Minibinder design against a Bacillota L,D-transpeptidase domain

The target is a protein from Bacillota that contains an L,D-transpeptidase catalytic domain, and the chain shown may be just one domain of it. The site centres on a beta strand, with a short helix, several loops and the N-terminus nearby.

Target sequence: MKKHIVVNLKNMRLSYFEEDTFIKEYSIGIGKPPTPTPPGNYQVLEKLTFDSPAASEWDFGSRRLVLSSDKTCLHGSWNGPVEGYVSGGCVRMYNPDIEELFDKVEIGTAVSMVEG

Starting sequence of the 64-residue minibinder: MVETIRRIAGVDVVIRVRRVEDNDGDPVDVYEFAFEVNGSAVTVERRSRARARRFAERYIASRQ

Predicted structure:
């Protein structure tokens, strides 16, 4: 099954597609102006789960999707904030949202980050 | 389901392999390494067994 994600950096929405069919959309946070989330075409390289805040030094929330970029990824949050210009470049999602997305995507899922 | 347990950086790590389709419809293996750090569960999945092992090894060592 072909899967892809579109991250719209202008309206701060993440859209998930299966076989080019829209499935669901999520509210997100993105990089602050000094450290903007870079537009580009990426793919999921690693999928990580954390069952509590104690599992990692940084707040990645319950799930992290590592991308083919050294400047951005998708992850949750235990402590917020999530939405807005809030991160150092990664895309933040609410934990329930990234948990749902995580269960749908595979290693190699395409991720396009677009300016709108 | 096939799973193997290995001791990595002093921690028991459960290793699982599953076959999935990539976006071109070709079969590929995905390697899952599952372990505990500070009493909390962590999993990592990646297409390369060596890279997944290296991630787990570095991650465990960095948390000690």
């Amino acid at each position: 099954m072909k899967k892809h994600i579109v991250v719209n950096l202008k309206n701060m929405r993440l859209s998930y597609f299966e076989e080019d069919t829209f499935i669901k959309e999520y509210s997100i946070g993105i990089g602050k102006p000094p450290t903007p989330t870079p537009p580009g075409n990426y793919q999921v390289l690693e999928k990580l789960t954390f069952d509590s805040p104690a599992a990692s030094e940084w707040d990645f929330g319950s799930r992290r999707l590592v991308l083919s970029s050294d400047k951005t990824c998708l992850h949750g949050s235990w402590n917020g904030p999530v939405e807005g210009y809030v991160s150092g470049g990664c895309v933040r999602m609410y934990n329930p949202d990234i948990e749902e997305l995580f269960d749908k995507v595979e290693i190699g899922t395409a991720v396009s980050m677009v300016e709108g | 389901m096939v799973e193997t347990i290995r001791r990595i950086a002093g921690v028991d790590v459960v290793i699982r392999v599953r076959r999935v389709e990539d976006n071109d419809g070709d079969p590929v293996d995905v390697y899952e390494f599952a372990f505990e750090v500070n009493g909390s569960a962590v999993t990592v999945e990646r297409r390369s067994r060596a890279r997944a092992r290296r991630f787990a090894e570095r991650y465990i060592a960095s948390r000690q």

All structures and binding outcomes here are computed, and none is measured. In the starting model, the binder's fourth strand pairs with the backbone of target Lys47, Thr49 and Asp51. The binder's helix lies over target Leu48 and Ala54 to Glu57, while other binder residues reach target Lys2, Lys3, Glu106 and Ile107. Each mutant is made from and compared with the template, meaning the best design so far. Changes are always in the binder.

With isoleucine in place of Glu45 and lysine in place of Arg47, the modelled interface deteriorates sharply. Glu45, on the fourth strand, pairs with the backbone of target Lys47 and forms a salt bridge to its side chain. Arg47, in the following loop, rests on target Ile107 and hydrogen bonds to its backbone. The mutant cannot be placed reliably. Losing the acid is a plausible cause, but the two changes are not separated.

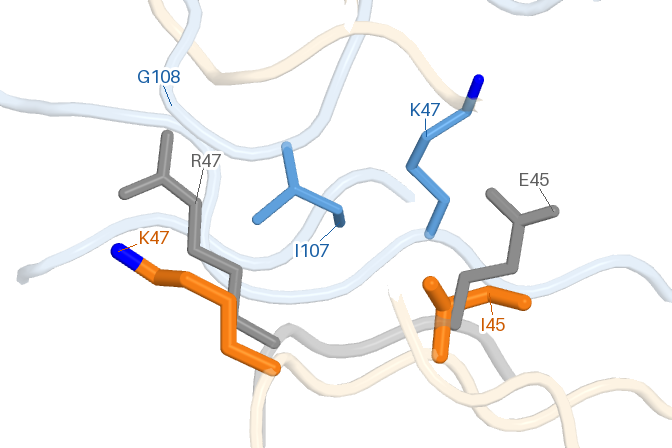
Isoleucine in place of Glu45 and lysine in place of Arg47, overlaid on the template's pose, with old side chains gray, new ones orange, and target Lys47, Ile107 and Gly108 blue. Only one of the repeated predictions is pictured each time, with dashes for its possible hydrogen bonds; the text goes by what most predictions agree on, which may be fewer bonds.

Histidine in place of Ser40, together with lysine in place of Arg46, is predicted to be strongly deleterious. Both sit on the fourth strand. Like the serine, histidine hydrogen bonds to target Ser52 and touches target Ala55, and it also reaches target Ala54. The lysine keeps the salt bridge to target Glu46, although binder Val44 loses touch with that residue. Such modest shifts do not explain so large a setback.

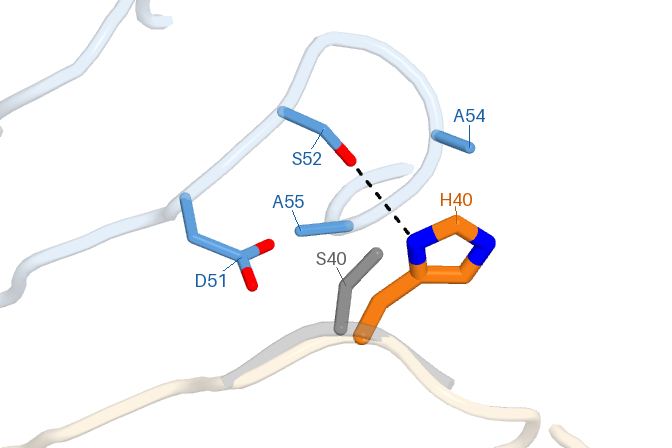
Histidine in place of Ser40, beside target Asp51, Ser52, Ala54 and Ala55.

Lysine in place of Asn23 is predicted to destabilize the complex greatly. This loop asparagine lies against target Lys2 and hydrogen bonds to the backbone of target Lys3, whereas the mutant has no dependable binding geometry. A long, positive side chain probably makes a poor substitute for a short amide beside two lysines.

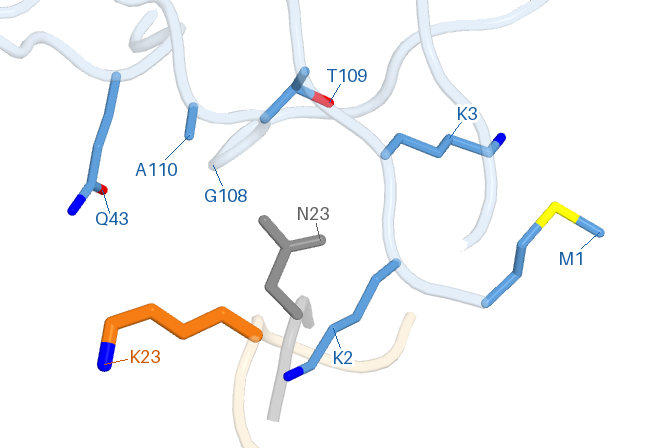
Lysine in place of Asn23, with target Met1 to Lys3 and Gly108 to Ala110.

Isoleucine in place of Arg18 is predicted to be deleterious. On the second strand, the arginine forms a salt bridge with target Glu106, despite lying near the positive target Lys47. Isoleucine makes no lasting contact. Other interactions also lapse, including the salt bridge from binder Glu45 to target Lys47 and the hydrogen bond from binder Arg47 to target Ile107, so the cost may extend beyond one charge pair.

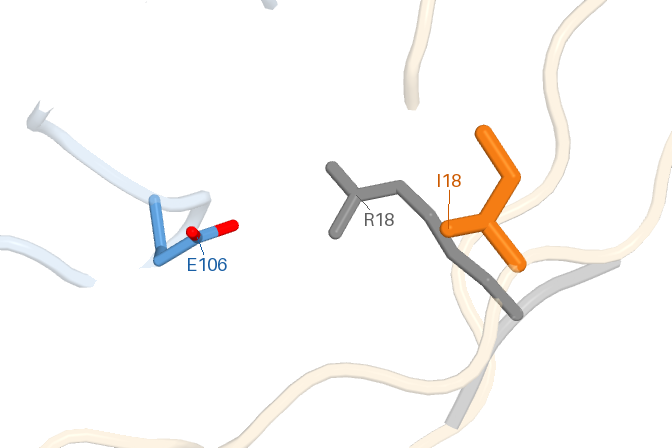
Isoleucine in place of Arg18, shown with target Glu106.

The modelled interface deteriorates severely with aspartate in place of Glu45. The glutamate's backbone pairing and salt bridge with target Lys47 give way to an uncertain placement of the binder. Aspartate keeps the charge but is one methylene shorter and less suited to beta strands, which suggests that reach or strand preference matters here.

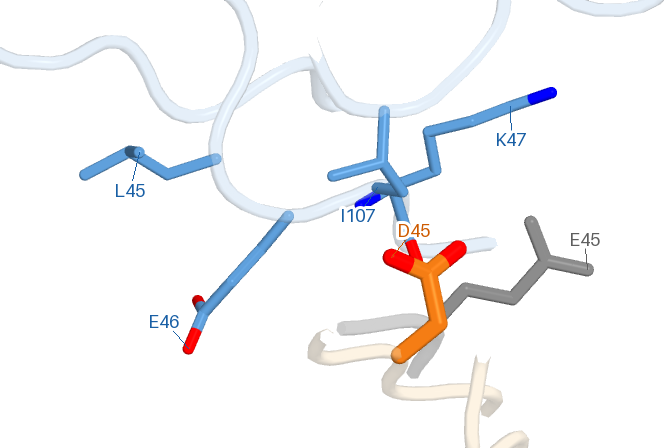
Aspartate in place of Glu45, overlaid on the template's pose near target Leu45, Glu46, Lys47 and Ile107.

Glycine in place of Glu45 is also predicted to be strongly deleterious, and no trustworthy complex emerges. Glycine offers target Lys47 no side chain, and its flexibility may loosen this part of the paired strand.

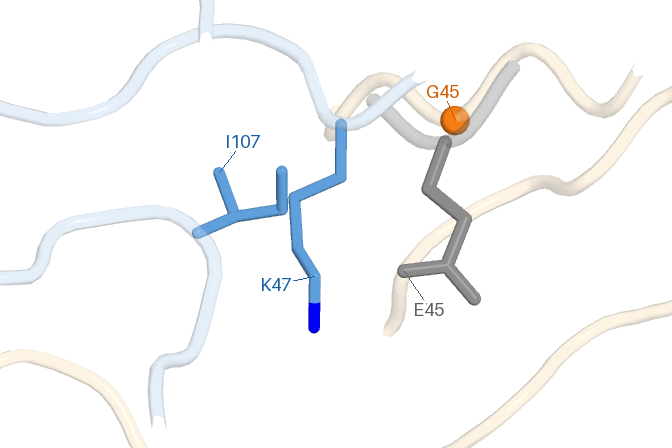
Glycine in place of Glu45, overlaid on the template's pose near target Lys47 and Ile107.

A mutant with glutamine in place of Ala41 and leucine in place of Glu45 is predicted to destabilize the complex greatly. The original residues pair with target Asp51 and Lys47, respectively, near opposite ends of the fourth strand. The mutant's contacts cannot be assigned with confidence. The other results at position 45 make leucine the likelier cause, though glutamine is not tested alone.

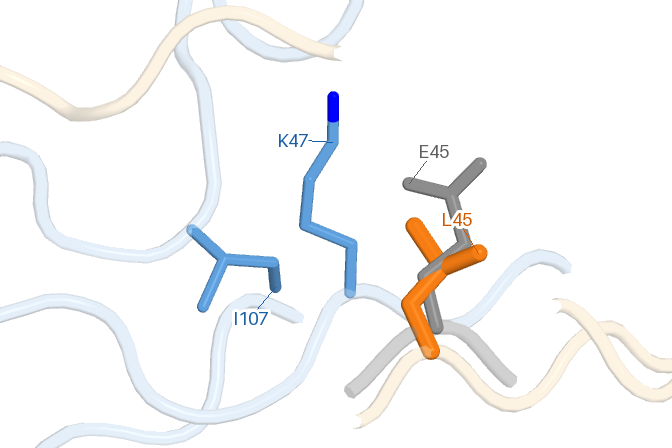
Leucine in place of Glu45, overlaid on the template's pose beside target Lys47 and Ile107.

With phenylalanine in place of Glu21 and isoleucine in place of Phe55, the modelled interface deteriorates drastically. Glu21, on the second strand, only grazes target Met1, while Phe55 reaches from the helix to cover target Leu48. The mutant finds no convincing position. A smaller, beta-branched residue could spoil the helix's packing, but either change may contribute.

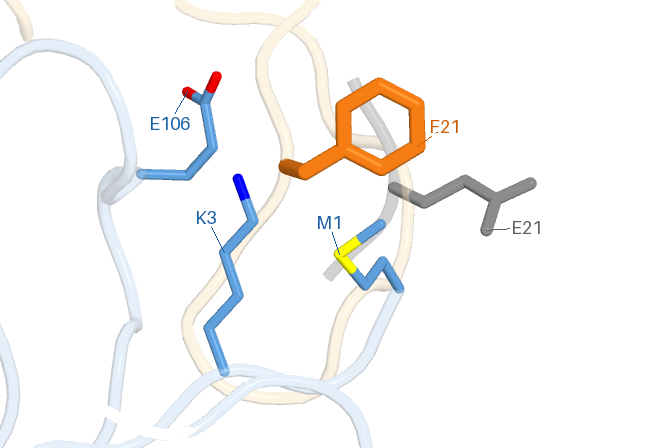
Phenylalanine in place of Glu21, overlaid on the template's pose with target Met1, Lys3 and Glu106.

Asparagine in place of Ala41 is predicted to be neutral. It keeps the alanine's backbone bonds and packing with target Asp51 and adds a side-chain hydrogen bond to it. Elsewhere, binder Glu21 bonds to the backbone of target Met1, and binder Val44 leaves target Glu46. The new polar bonds may do little more than replace bonds to water. The starting design remains the template.

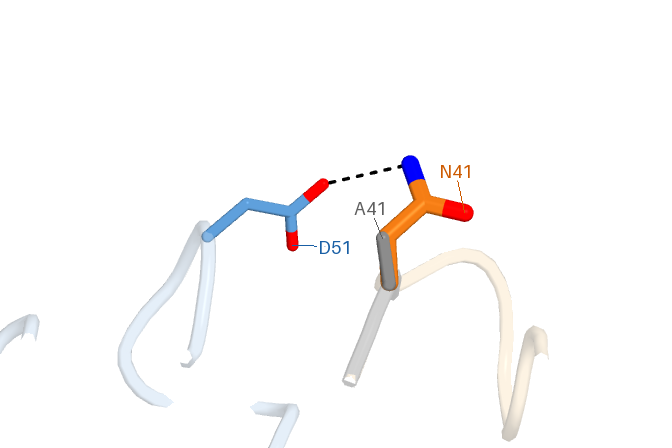
Asparagine in place of Ala41, next to target Asp51.

With alanine in place of Ser40 and histidine in place of Arg63, the modelled interface improves. Position 40 gives up its hydrogen bond to target Ser52 and now nestles against target Ala54 as well as Ala55. On the helix, Arg63 has a salt bridge to target Glu57 and a bond to the backbone of target Ala54, while histidine merely brushes that region. Binder Val37 now touches target Ala55, and binder Asn38 takes up a bond to the backbone of target Ala54. Binder Glu21 gains a bond to target Met1, and binder Arg47 loses its bond to target Ile107. A closer fit around the two target alanines may explain the gain, and both changes enter the template.

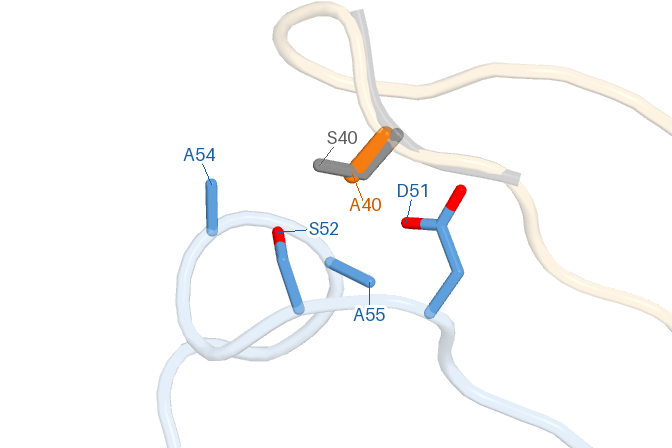
Alanine in place of Ser40, beside target Asp51, Ser52, Ala54 and Ala55.

Aspartate in place of both Asn38 and Glu45 is predicted to be highly deleterious, leaving the binder without a reliable placement. In the loop at position 38, aspartate lacks the amide that can donate a hydrogen bond to the backbone of target Ala54. However, shortening Glu45 opposite target Lys47 is very costly by itself in the starting design and could account for the result.

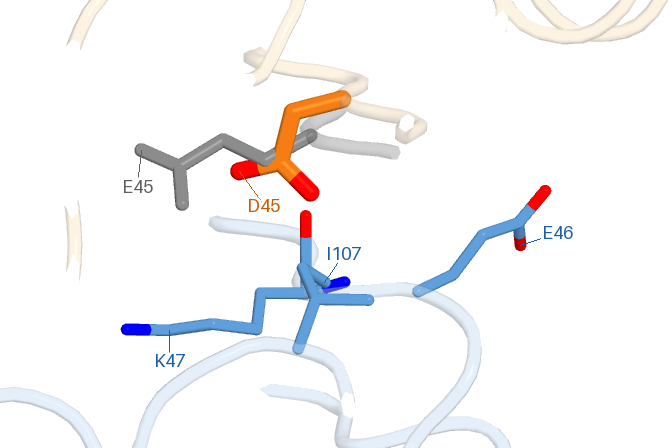
Aspartate in place of Glu45, overlaid on the template's pose with target Glu46, Lys47 and Ile107.

Tyrosine in place of Glu45 is predicted to destabilize the complex severely, and its contacts remain uncertain. Tyrosine suits beta strands, so strand preference alone seems insufficient. Glutamate's combination of length and negative charge is probably what fits target Lys47.

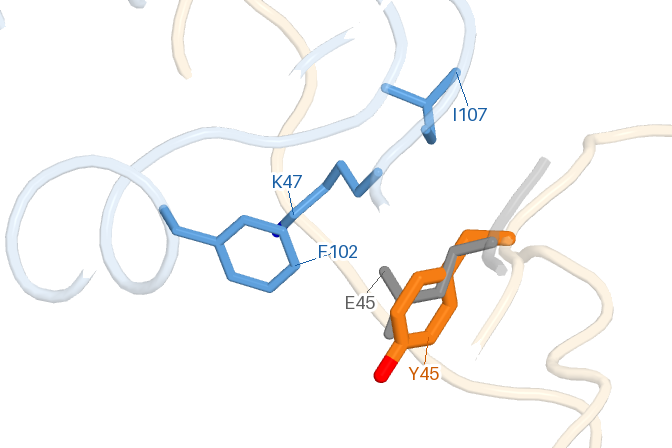
Tyrosine in place of Glu45, overlaid on the template's pose near target Lys47, Phe102 and Ile107.

Glycine in place of Ala41 is predicted to be beneficial. Backbone pairing with target Asp51 survives, while the alanine's packing and additional hydrogen bond there disappear. Binder Thr43 trades one hydrogen bond for packing against target Thr49, and binder Arg47 regains its bond to the backbone of target Ile107. Removing the methyl group may let the strand settle better, although the contacts do not establish this. The glycine joins the template.

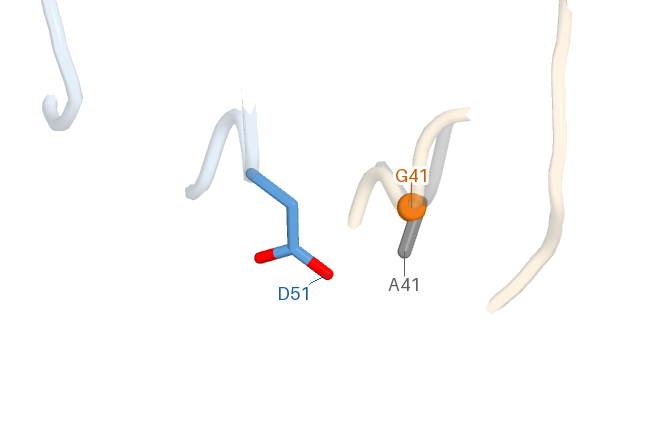
Glycine in place of Ala41, next to target Asp51.

Histidine in place of Arg18 with lysine in place of Arg47 leaves the modelled interface about as good as before. The histidine loses the salt bridge to target Glu106 and finds no steady partner. The lysine still leans on target Ile107, without the arginine's hydrogen bond. Both polar contacts appear dispensable in this template, so the lost salt bridge may not fully explain the earlier isoleucine result at position 18. Neither change is kept.

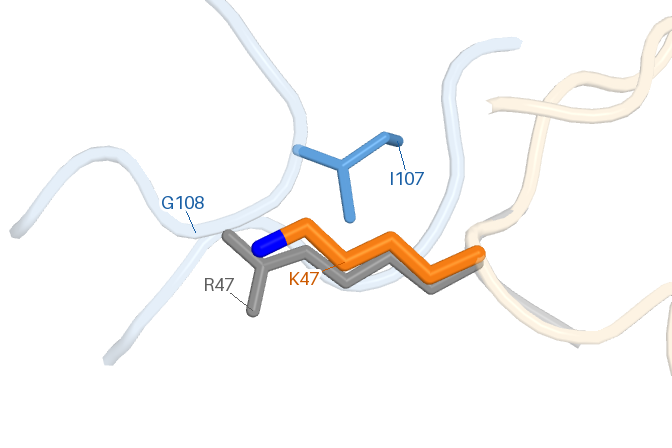
Lysine in place of Arg47, beside target Ile107 and Gly108.

Leucine in place of Phe55 is predicted to destabilize the complex. The ring lies on target Leu48, whereas leucine touches target Glu46 instead. Binder Val44 loses contact with that glutamate, and binder Tyr59 gains contact with target Phe50. The aromatic ring seems to cover the nonpolar target Leu48 in a way the smaller side chain cannot.

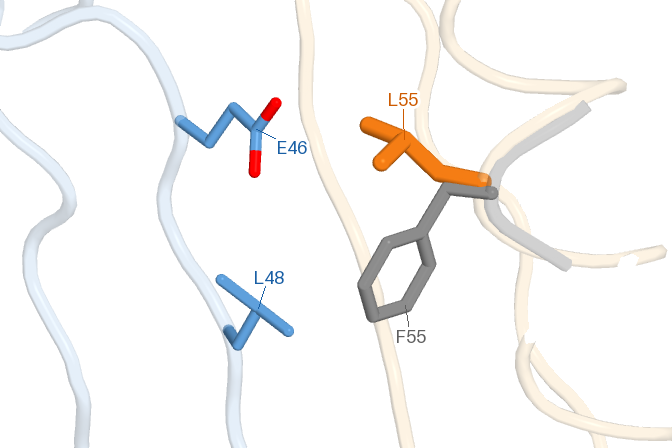
Leucine in place of Phe55, with target Glu46 and Leu48.

The modelled interface deteriorates with aspartate in place of Asn23 and serine in place of Ala40. Aspartate stays against target Lys2 but loses the bond to the backbone of target Lys3. Serine retains the packing against target Ala54 and Ala55 and adds hydrogen bonds to target Ser52. Extra hydrogen bonds evidently do not guarantee a better prediction.

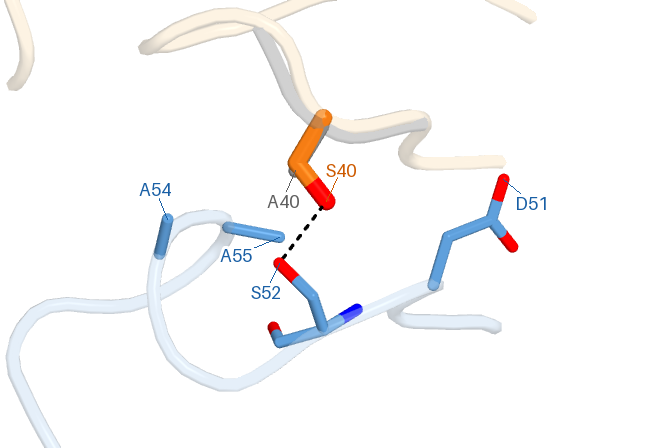
Serine in place of Ala40, beside target Asp51, Ser52, Ala54 and Ala55.

On its own, aspartate in place of Asn23 is predicted to be deleterious. The asparagine's packing and hydrogen bond dwindle to glancing contact with target Lys2 and Lys3. An acid might look attractive beside two lysines, but its side chain cannot donate a hydrogen bond to a backbone carbonyl, which is probably the asparagine's role. The template keeps Asn23.

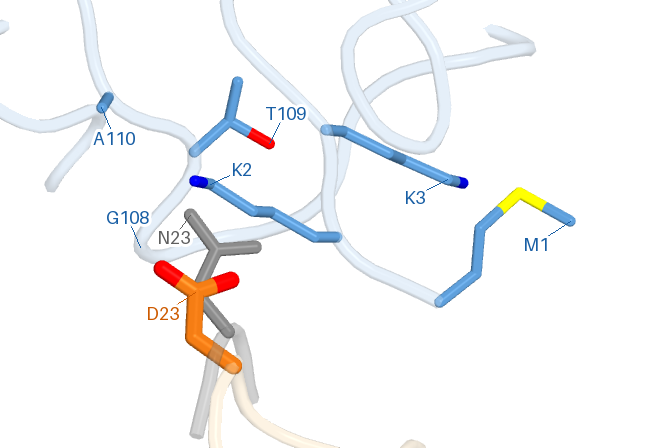
Aspartate in place of Asn23, with target Met1 to Lys3 and Gly108 to Ala110.

Threonine in place of Asp22, combined with arginine in place of Ser62, is predicted to stabilize the complex. Position 22, on the second strand, has no persistent target contact with either residue. On the helix, Ser62 scarcely reaches target Glu57, while arginine forms a salt bridge with it, much as Arg63 does in the starting design. Binder Thr43 swaps its packing on target Thr49 back for a hydrogen bond, binder Val44 leaves target Glu46, and binder Arg47 loses its bond to target Ile107. The new salt bridge is the likeliest explanation, though threonine could also help by favoring the strand. Both changes are kept.

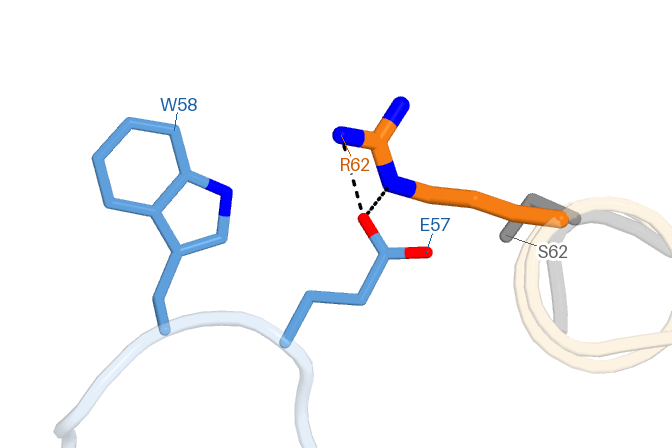
Arginine in place of Ser62, near target Glu57 and Trp58.

This mutant is the best design overall, differing from the start by Thr22, Ala40, Gly41, Arg62 and His63. Its interface is modelled with confidence and is predicted to be far better than the starting one.

Final sequence: MVETIRRIAGVDVVIRVRRVETNDGDPVDVYEFAFEVNGAGVTVERRSRARARRFAERYIARHQ

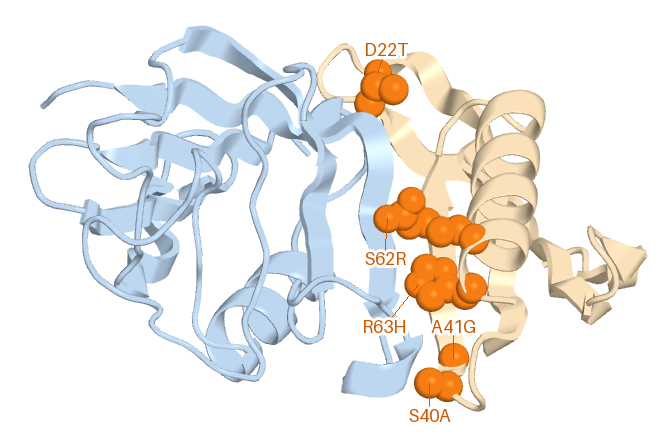
The whole final complex, with the target pale blue, the binder pale orange, and side chains that differ from the start as orange spheres.

The predictions favor a binder strand that pairs through positions 41, 43 and 45 with target Asp51, Thr49 and Lys47. Glutamate is preferred at binder position 45, since every mutant that replaces it fares far worse, although in the final model it lies against target Lys47 without a clear salt bridge. Small residues do well at the strand's other end, with glycine at 41 and alanine at 40, the latter introduced together with His63. Nonpolar packing accompanies the pairing: binder Val42 meets target Phe50, binder Val44 and Phe55 cover target Leu48, and binder Val30 and Arg47 rest on target Ile107.

Around this core, the predictions favor a neutral amide at binder position 23 for the backbone of target Lys3, and probably an arginine on the helix within reach of target Glu57. Binder Arg18 and Arg46 pair with target Glu106 and Glu46, though histidine at 18 is tolerated in one double mutant. The changes they argue against are shortening or neutralizing Glu45, placing lysine or aspartate at 23, placing isoleucine at 18, exchanging the Phe55 ring for a smaller aliphatic side chain, and combining histidine at 40 with lysine at 46.